Designing an antibody against a Methylobacterium DUF3606 protein

The target was a DUF3606 domain-containing protein from an unclassified Methylobacterium: MNENLKPDPHAPRSVNVTEPWTRAYWARYFEVPVEAVEDAVATVGEDPGAVAAHLGKSWPAQDGGGIV

The starting binder was an antibody Fv, numbered here sequentially along each chain: VH: QVQLVQSGAEVKKPGASVKVSCKASGYSSGIHEASWVRQAPGQGIEWMGWIFNDGFLANYAQKVQGRVTMTTDRSTSTAYMDLRSLRSDDTAVYYCARDYYNDDSSYYGGGGLEVWGQGTTVTVSS VL: DVVMTQSPLSLPVTLGQPASISCRSSQSLVDSNGNTYLNWFQQRPGQSPRRLIYKVSNRASGVPDRFSGSGSGTDFTLKISRVEAEDVGFYYCMQSRSPPPTFGGGTKVEIK

Here is the predicted structure of the unmutated complex.
């Protein structure tokens, strides 16, 4: 994809719902249940911006902390 | 079969820092997340935070926000918790815990505290 | 944060007799699909905690069937049908519905 933009090694590149830990990651990132992430991906694909828009969330998130 | 083995006990003075490690043995893949909790002497369990993907997503308890950094190292299957500016009320046993994601025990997935390390005693005294 | 309140704080029990521990949450632990995210942990003397029960009533792997969980909404119970010597220690409820996860204050089970 963007070979000139090196990915942050800590950041997932897409909303992957095939592995349990990535589902948990995105559910917590967007602060929604895992099922909502799965439904969003099924509807709009794996692009994080598209998934965020579907969920009514910003992309990237405004705050690096979760709900505390 | 899988064990979480933590680093040894630490004695620290107020103002110092401590870094506790948590190594997963028996794993064939890297570590993607860890949760940390602590237990002050004679008291209950307090959640400190969790971390995904080497720190890309971390949530810290408000009480320690700004003083804690959690990281993972997938090449060594080790999670770390670095607590800075130590105070006497940070004296506790610190535990790491992980989830296998096989029983949906948490609303957001993961962080169900399925497997626990043996604990690391951190004593902060002047 | 969701407050978890356990009672009793100390529970002296007789070997072979039942024991019951109560846990109450400050808000519902139920999601829109009817799942309820209340967990129980056991901490034997000198050991790290281990998970006993997840989602109210499901026993974790290797947990004896004398341990059972029940409850709904905000009111939950852990029962030991016949207490054995190895059951001494602390028991904690934990909610995993709303971040951050929060624990009850613990119940000490001891043989009288």
């Amino acid at each position: 994809m963007n070979e000139n933009l090196k990915p942050d090694p800590h950041a997932p590149r897409s909303v992957n719902v095939t592995e349990p830990w990535t589902r948990a990651y995105w559910a917590r990132y967007f602060e929604v249940p895992v099922e909502a992430v799965e439904d969003a991906v099924a509807t709009v694909g794996e692009d994080p911006g598209a998934v965020a828009a579907h969920l009514g969330k910003s992309w990237p998130a405004q705050d690096g902390g979760g709900i505390v | 079969q899988v064990q979480l083995v933590q680093s040894g006990a630490e004695v620290k003075k107020p103002g110092a820092s401590v870094k506790v490690s948590c190594k997963a043995s028996g794993y064939s893949s890297g570590i993607h997340e860890a949760s940390w909790v602590r237990q002050a002497p004679g008291q209950g369990i307090e959640w400190m935070g969790w971390i995904f993907n080497d720190g890309f997503l971390a949530n810290y308890a408000q009480k320690v926000q700004g003083r804690v950094t959690m990281t993972t190292d997938r090449s060594t299957s080790t999670a770390y918790m670095d607590l800075r500016s130590l105070r006497s009320d940070d004296t506790a046993v610190y535990y790491c815990a992980r989830d296998y994601y096989n029983d949906d025990s948490s609303y957001y997935g993961g962080g169900g505290l399925e497997v626990w390390g043996q604990g690391t005693t951190v004593t902060v005294s002047s | 944060d969701v407050v978890m309140t356990q009672s009793p704080l100390s529970l002296p029990v007789t070997l072979g007799q039942p024991a019951s521990i109560s846990c109450r949450s400050s808000q519902s632990l139920v999601d829109s699909n009817g799942n309820t995210y209340l967990n129980w942990f056991q901490q034997r003397p000198g050991q790290s905690p281990r998970r006993l029960i997840y989602k109210v009533s499901n026993r974790a792997s290797g947990v004896p069937d004398r341990f059972s969980g029940s409850g709904s909404g905000t009111d939950f119970t852990l029962k030991i049908s016949r207490v054995e010597a190895e059951d001494v220690g602390f028991y904690y409820c934990m909610q995993s519905r709303s971040p951050p996860p929060t624990f009850g204050g613990g119940t000490k089970v001891e043989i009288k």

The site covered a helical stretch of the target from Pro20 to Tyr29, the residues following it up to Glu35, and loops near both ends of the chain. All structures and changes in binding described here were computed, and none was measured. Each trial altered the best design so far, called the parent sequence.

The first trial put arginine in place of heavy-chain Phe56 and asparagine in place of heavy-chain Leu57, both in CDR-H2. The pair was predicted to destabilize the complex. Neither the starting design nor the variant could be placed reliably on the target, so no contacts explained the difference. Both changes were dropped.

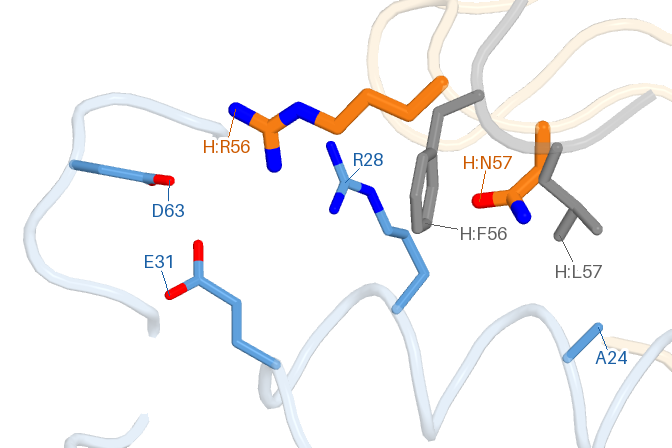
Arginine and asparagine (new, orange) overlaid with heavy-chain Phe56 and Leu57 (old, gray), with target Ala24, Arg28, Glu31 and Asp63 in blue. Here and below, any dashes link polar atoms that lie close in one sampled model; the text counts only contacts that most of the models share.

The second trial combined asparagine in place of heavy-chain Leu57 with histidine in place of neighboring Ala58. The outcome was a large gain in predicted binding. The antibody now had a defined position, with its Asn57 hydrogen bonding to the backbone of target Tyr25 and resting against Tyr25 and Tyr29. Heavy-chain His58 lay against target Asp63 and hydrogen bonded to its backbone, while its own backbone paired with target Gly64 and Gly66. Both new side chains suit exposed backbone groups, though asparagine had not been enough alongside Arg56, and neither change could take sole credit. This became the parent sequence.

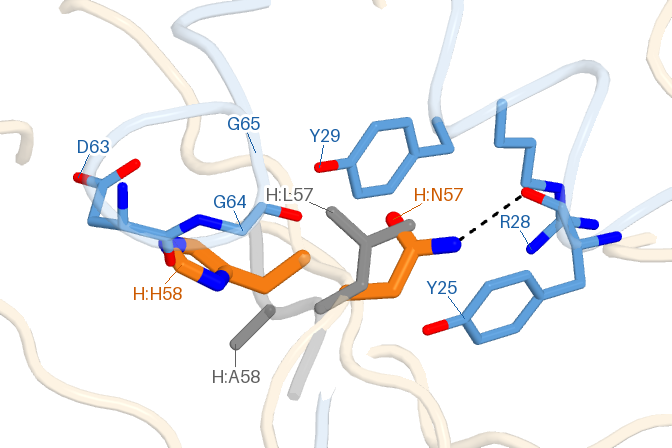
Asparagine and histidine in place of heavy-chain Leu57 and Ala58, with target Tyr25, Tyr29, Asp63 and Gly64.

The third trial put glutamate in place of heavy-chain Phe52 and tryptophan in place of heavy-chain Asp54, also in CDR-H2. Judged against the parent sequence, they conferred greatly diminished predicted binding. Phe52 had pressed against target Tyr25 and Arg28, and Asp54 had hydrogen bonded to Tyr25. The variant had no dependable placement, perhaps because it put charge where a ring had fitted and bulk where a small polar group had sat.

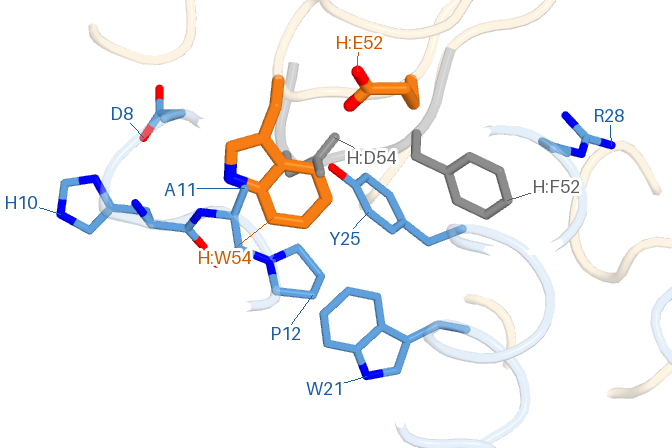
Glutamate and tryptophan in place of heavy-chain Phe52 and Asp54, with target Trp21, Tyr25 and Arg28.

The fourth trial put valine in place of heavy-chain Asn57 and threonine in place of heavy-chain His58. Relative to the parent sequence, they seemed in the prediction to strongly disfavor complex formation. No clear binding mode remained. Valine cannot reproduce asparagine's side-chain hydrogen bond to target Tyr25, and threonine may have been too short to reach target Asp63.

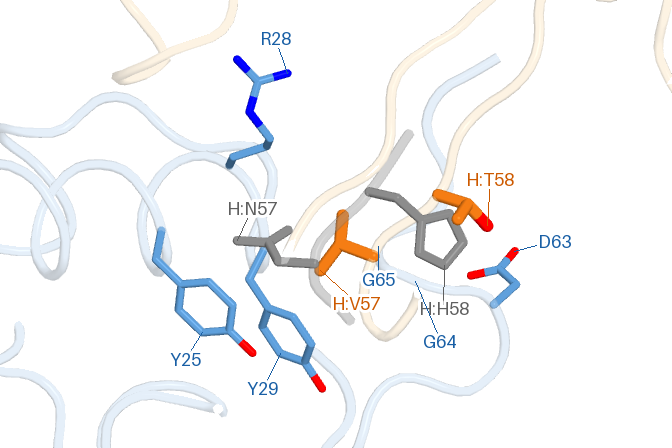
Valine and threonine in place of heavy-chain Asn57 and His58, with target Tyr25, Tyr29 and Asp63.

The fifth trial put tyrosine in place of heavy-chain Phe56 and phenylalanine in place of heavy-chain Tyr101, in CDR-H3. Against the parent sequence, the pair likely won on predicted binding. Phe56 had touched target Asp8, Tyr29, Asp63 and Gly64, whereas Tyr56 lay along His10, Ala11, Pro12 and Tyr29 and hydrogen bonded to Tyr29. Heavy-chain Phe101 kept the old ring's contacts with target Pro20, Trp21 and Ala24, a largely nonpolar patch. Meanwhile heavy-chain Trp47, His58 and Gln65 lost their packing against target Val68, Asp63 and Ile67, respectively. The new hydrogen bond may have helped, but neither change was tested alone. Both joined the parent sequence.

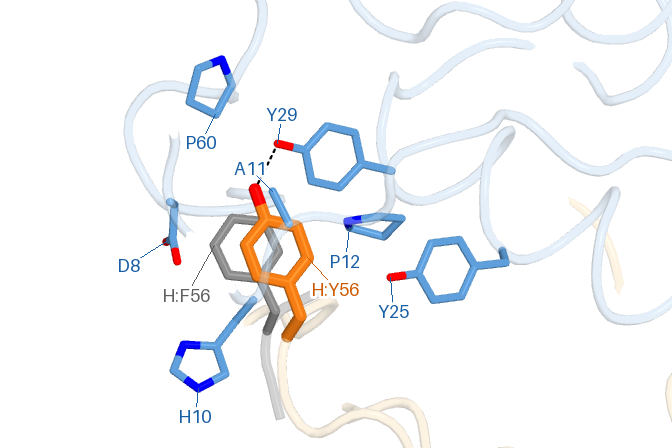
Tyrosine in place of heavy-chain Phe56, with target Asp8, His10, Ala11, Pro12 and Tyr29.

The sixth trial put leucine in place of heavy-chain Tyr56 and isoleucine in place of heavy-chain Tyr108, in CDR-H3. They made the modelled interaction weaker than that of the parent sequence. The antibody shifted, and its Leu56 only grazed target Asp8 and Tyr25, with no hydrogen bond to Tyr29. Heavy-chain Tyr108 had covered target Arg28, Glu31 and Val32, but isoleucine merely brushed Ala27, Arg28 and Val32. Smaller branched side chains apparently could not replace the broad rings.

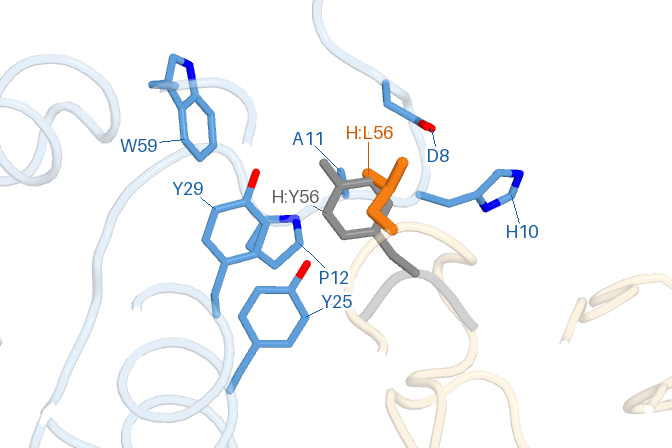
Leucine in place of heavy-chain Tyr56, with target Asp8, His10, Pro12, Tyr25 and Tyr29.

The seventh trial put glycine in place of heavy-chain Phe52 and threonine in place of light-chain Asn33, in CDR-L1. This was predicted to destabilize the complex severely. The variant's position became uncertain. Asn33 had only skimmed target Glu35, while Phe52 had nestled among target Trp21, Tyr25 and Arg28, making the missing ring the likelier cause.

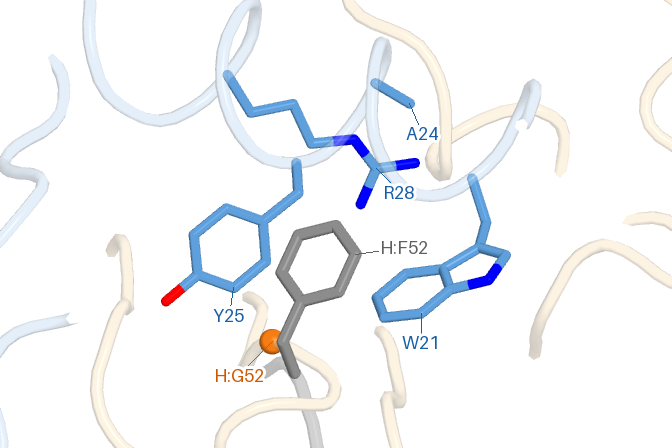
Glycine in place of heavy-chain Phe52, overlaid on the parent complex, with target Trp21, Tyr25 and Arg28.

The eighth trial put glutamate in place of heavy-chain Asp54 and tyrosine in place of light-chain Pro99, in CDR-L3. The outcome was a large loss of predicted binding, with no trustworthy arrangement of the complex. Glutamate kept the charge, but its extra length may have spoiled the hydrogen bond to target Tyr25. Pro99 had made no consistent target contact, although replacing it could have reshaped its loop.

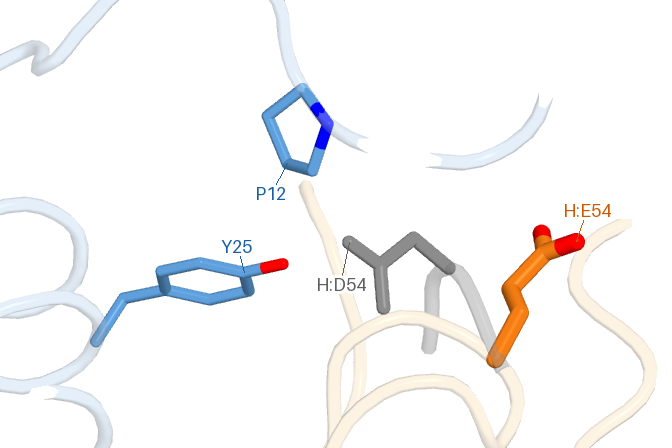
Glutamate in place of heavy-chain Asp54, overlaid on the parent complex, with target Pro12 and Tyr25.

The ninth trial put valine in place of heavy-chain Asn57 and leucine in place of heavy-chain Tyr107, in CDR-H3. Judged against the parent sequence, they conferred much poorer predicted binding. The variant found no settled position. Valine again removed the amide that had bonded to the backbone of target Tyr25, and leucine removed a ring that had rested on target Pro33. Either loss could have mattered.

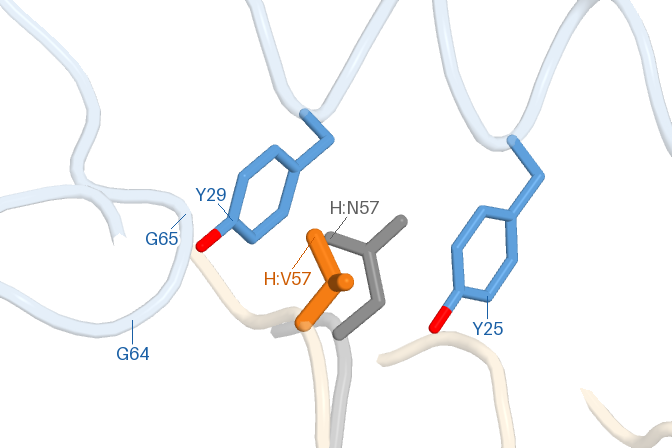
Valine in place of heavy-chain Asn57, overlaid on the parent complex, with target Tyr25 and Tyr29.

The tenth trial put tyrosine in place of heavy-chain Phe52 and glutamine in place of heavy-chain Asn57. As modelled, they seemed to disfavor complex formation sharply relative to the parent sequence. They added just a hydroxyl and a methylene, yet the antibody could no longer be placed reliably. Both original residues had touched target Tyr25, which suggested little spare room around it.

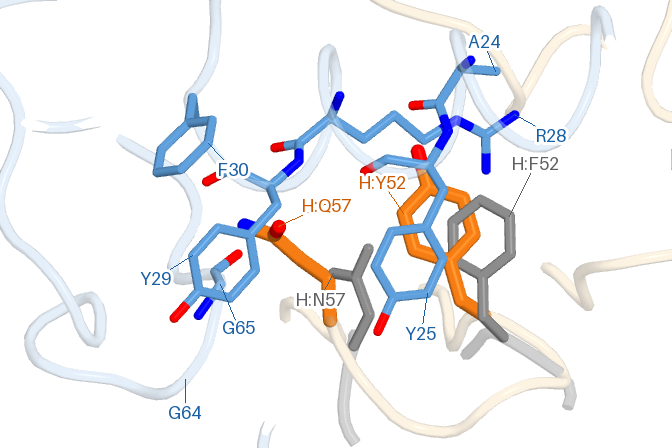
Tyrosine and glutamine in place of heavy-chain Phe52 and Asn57, overlaid on the parent complex, with target Tyr25, Arg28 and Tyr29.

The eleventh trial put arginine in place of heavy-chain Tyr56 and alanine in place of heavy-chain Gly110, in CDR-H3. Against the parent sequence, the pair likely lost on predicted binding. Arginine gave up tyrosine's contacts and found no lasting ones, while alanine, like glycine, lightly touched target Ala24 and Arg28. The antibody also moved, breaking the hydrogen bond from heavy-chain His32 to target Trp21 and bringing light-chain Asp31 near target Glu35, where the like charges probably repelled.

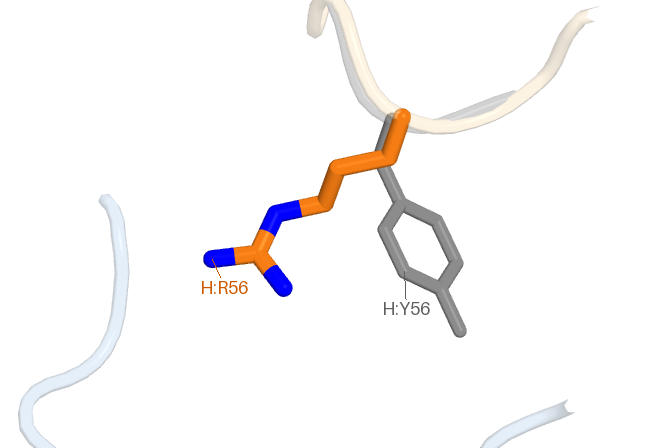
Arginine in place of heavy-chain Tyr56, with the parent binder overlaid on the variant.

The twelfth trial put phenylalanine in place of heavy-chain Asp99 and glutamate in place of heavy-chain Tyr108, both in CDR-H3. They made the computed interaction far weaker than that of the parent sequence, and its geometry was unresolved. Glutamate removed the ring lying over target Arg28, Glu31 and Val32, and may have been repelled by Glu31. Asp99 had no persistent target contact but might have supported its own loop.

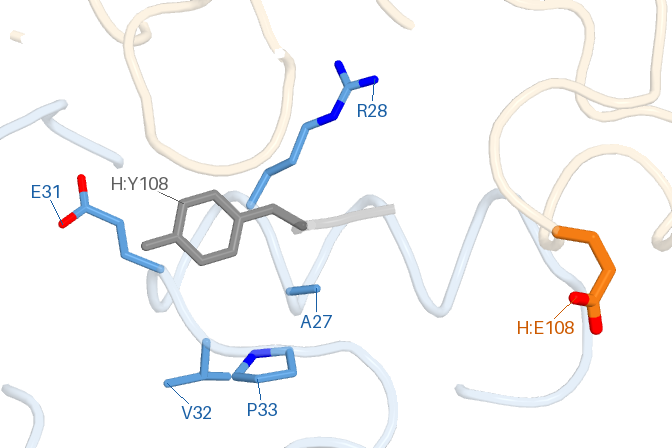
Glutamate in place of heavy-chain Tyr108, overlaid on the parent complex, with target Arg28, Glu31 and Val32.

The thirteenth trial put lysine in place of heavy-chain Asp54 and methionine in place of heavy-chain Tyr56. This was predicted to destabilize the complex greatly. No convincing placement emerged, plausibly because the groups that had hydrogen bonded to target Tyr25 and Tyr29 were both gone.

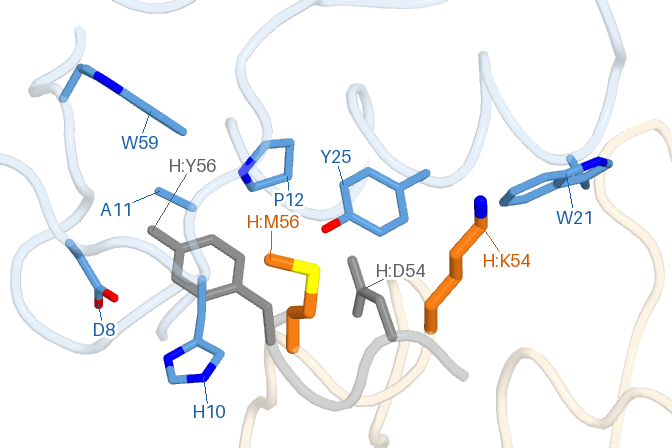
Lysine and methionine in place of heavy-chain Asp54 and Tyr56, overlaid on the parent complex, with target His10, Pro12 and Tyr25.

The fourteenth trial paired lysine in place of heavy-chain Asp54 with phenylalanine in place of heavy-chain Tyr56. The outcome was a large loss of predicted binding. Keeping a ring at position 56 did not preserve a defined complex. Since Phe56 had been compatible with one in the second trial, suspicion fell mainly on the long, positive lysine replacing the short acid beside target Tyr25.

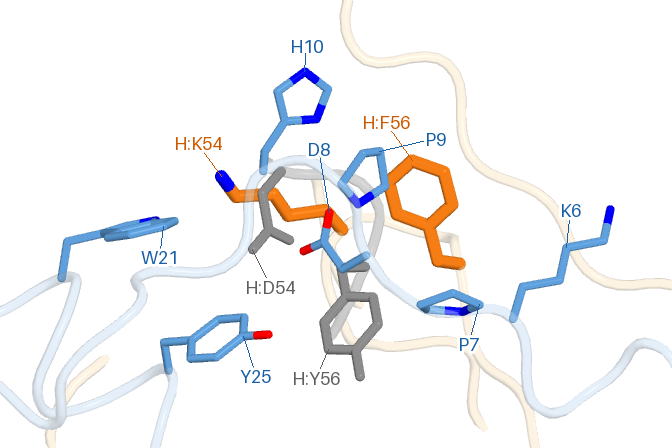
Lysine and phenylalanine in place of heavy-chain Asp54 and Tyr56, with target Asp8, His10, Trp21 and Tyr25.

The fifteenth trial put leucine in place of heavy-chain Phe52 and tryptophan in place of heavy-chain Asp99. Judged against the parent sequence, they conferred sharply diminished predicted binding and left the antibody's position in doubt. Leucine may have lacked the flat surface to fit target Trp21, Tyr25 and Arg28, or the bulky tryptophan may have distorted CDR-H3.

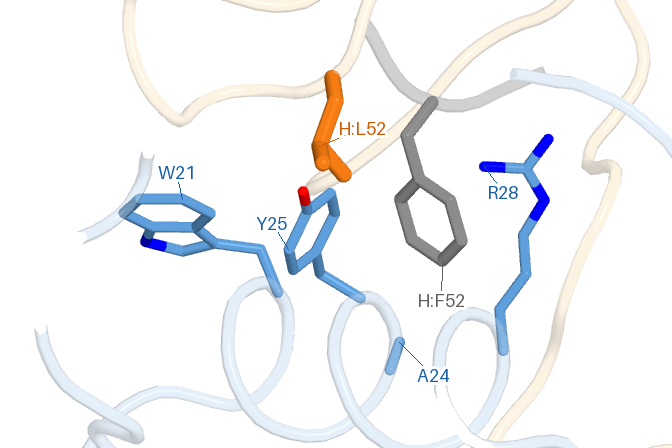
Leucine in place of heavy-chain Phe52, with target Trp21, Ala24, Tyr25 and Arg28.

The best design came from the fifth trial and carried heavy-chain Tyr56, Asn57, His58 and Phe101. Its predicted binding was far better than that of the starting design, though confidence in its interface was only moderate. Its sequence was: VH: QVQLVQSGAEVKKPGASVKVSCKASGYSSGIHEASWVRQAPGQGIEWMGWIFNDGYNHNYAQKVQGRVTMTTDRSTSTAYMDLRSLRSDDTAVYYCARDYFNDDSSYYGGGGLEVWGQGTTVTVSS VL: DVVMTQSPLSLPVTLGQPASISCRSSQSLVDSNGNTYLNWFQQRPGQSPRRLIYKVSNRASGVPDRFSGSGSGTDFTLKISRVEAEDVGFYYCMQSRSPPPTFGGGTKVEIK

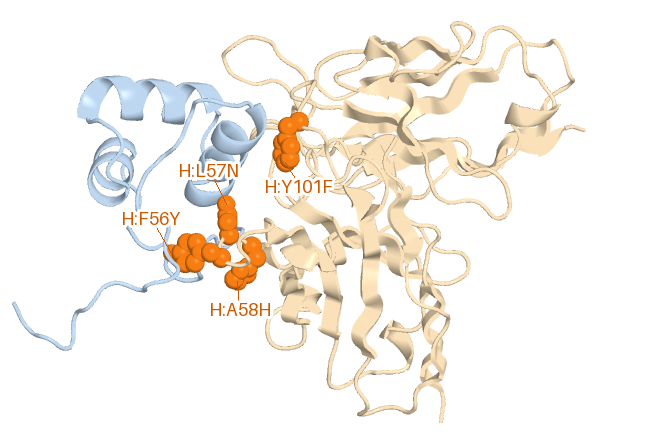
The final complex, with the target pale blue, the binder pale orange and side chains that differ from the start as orange spheres.

The predictions favored a heavy-chain interface built around target Trp21, Tyr25, Arg28 and Tyr29. In CDR-H2, that meant a plain aromatic ring at Phe52, short hydrogen-bonding side chains at Asp54 and Asn57, and a ring with a hydroxyl at Tyr56. Heavy-chain His58 arrived with Asn57, but its own role remained uncertain. In CDR-H3, they favored aromatic Phe101, Tyr107 and Tyr108, spread across the target from Pro20 to Pro33. Other contacts were never varied: heavy-chain His32 hydrogen bonded to target Trp21, while target Arg28 was held by a salt bridge to heavy-chain Glu33, the ring of heavy-chain Trp50 and the backbone of heavy-chain Gly109.

The predictions disfavored designs that traded the interface rings for aliphatic or charged side chains, lengthened the residues around target Tyr25, or removed their hydrogen-bonding groups. Because every trial made two changes, these preferences were best supported where several variants agreed, at heavy-chain positions 52, 54, 56 and 57.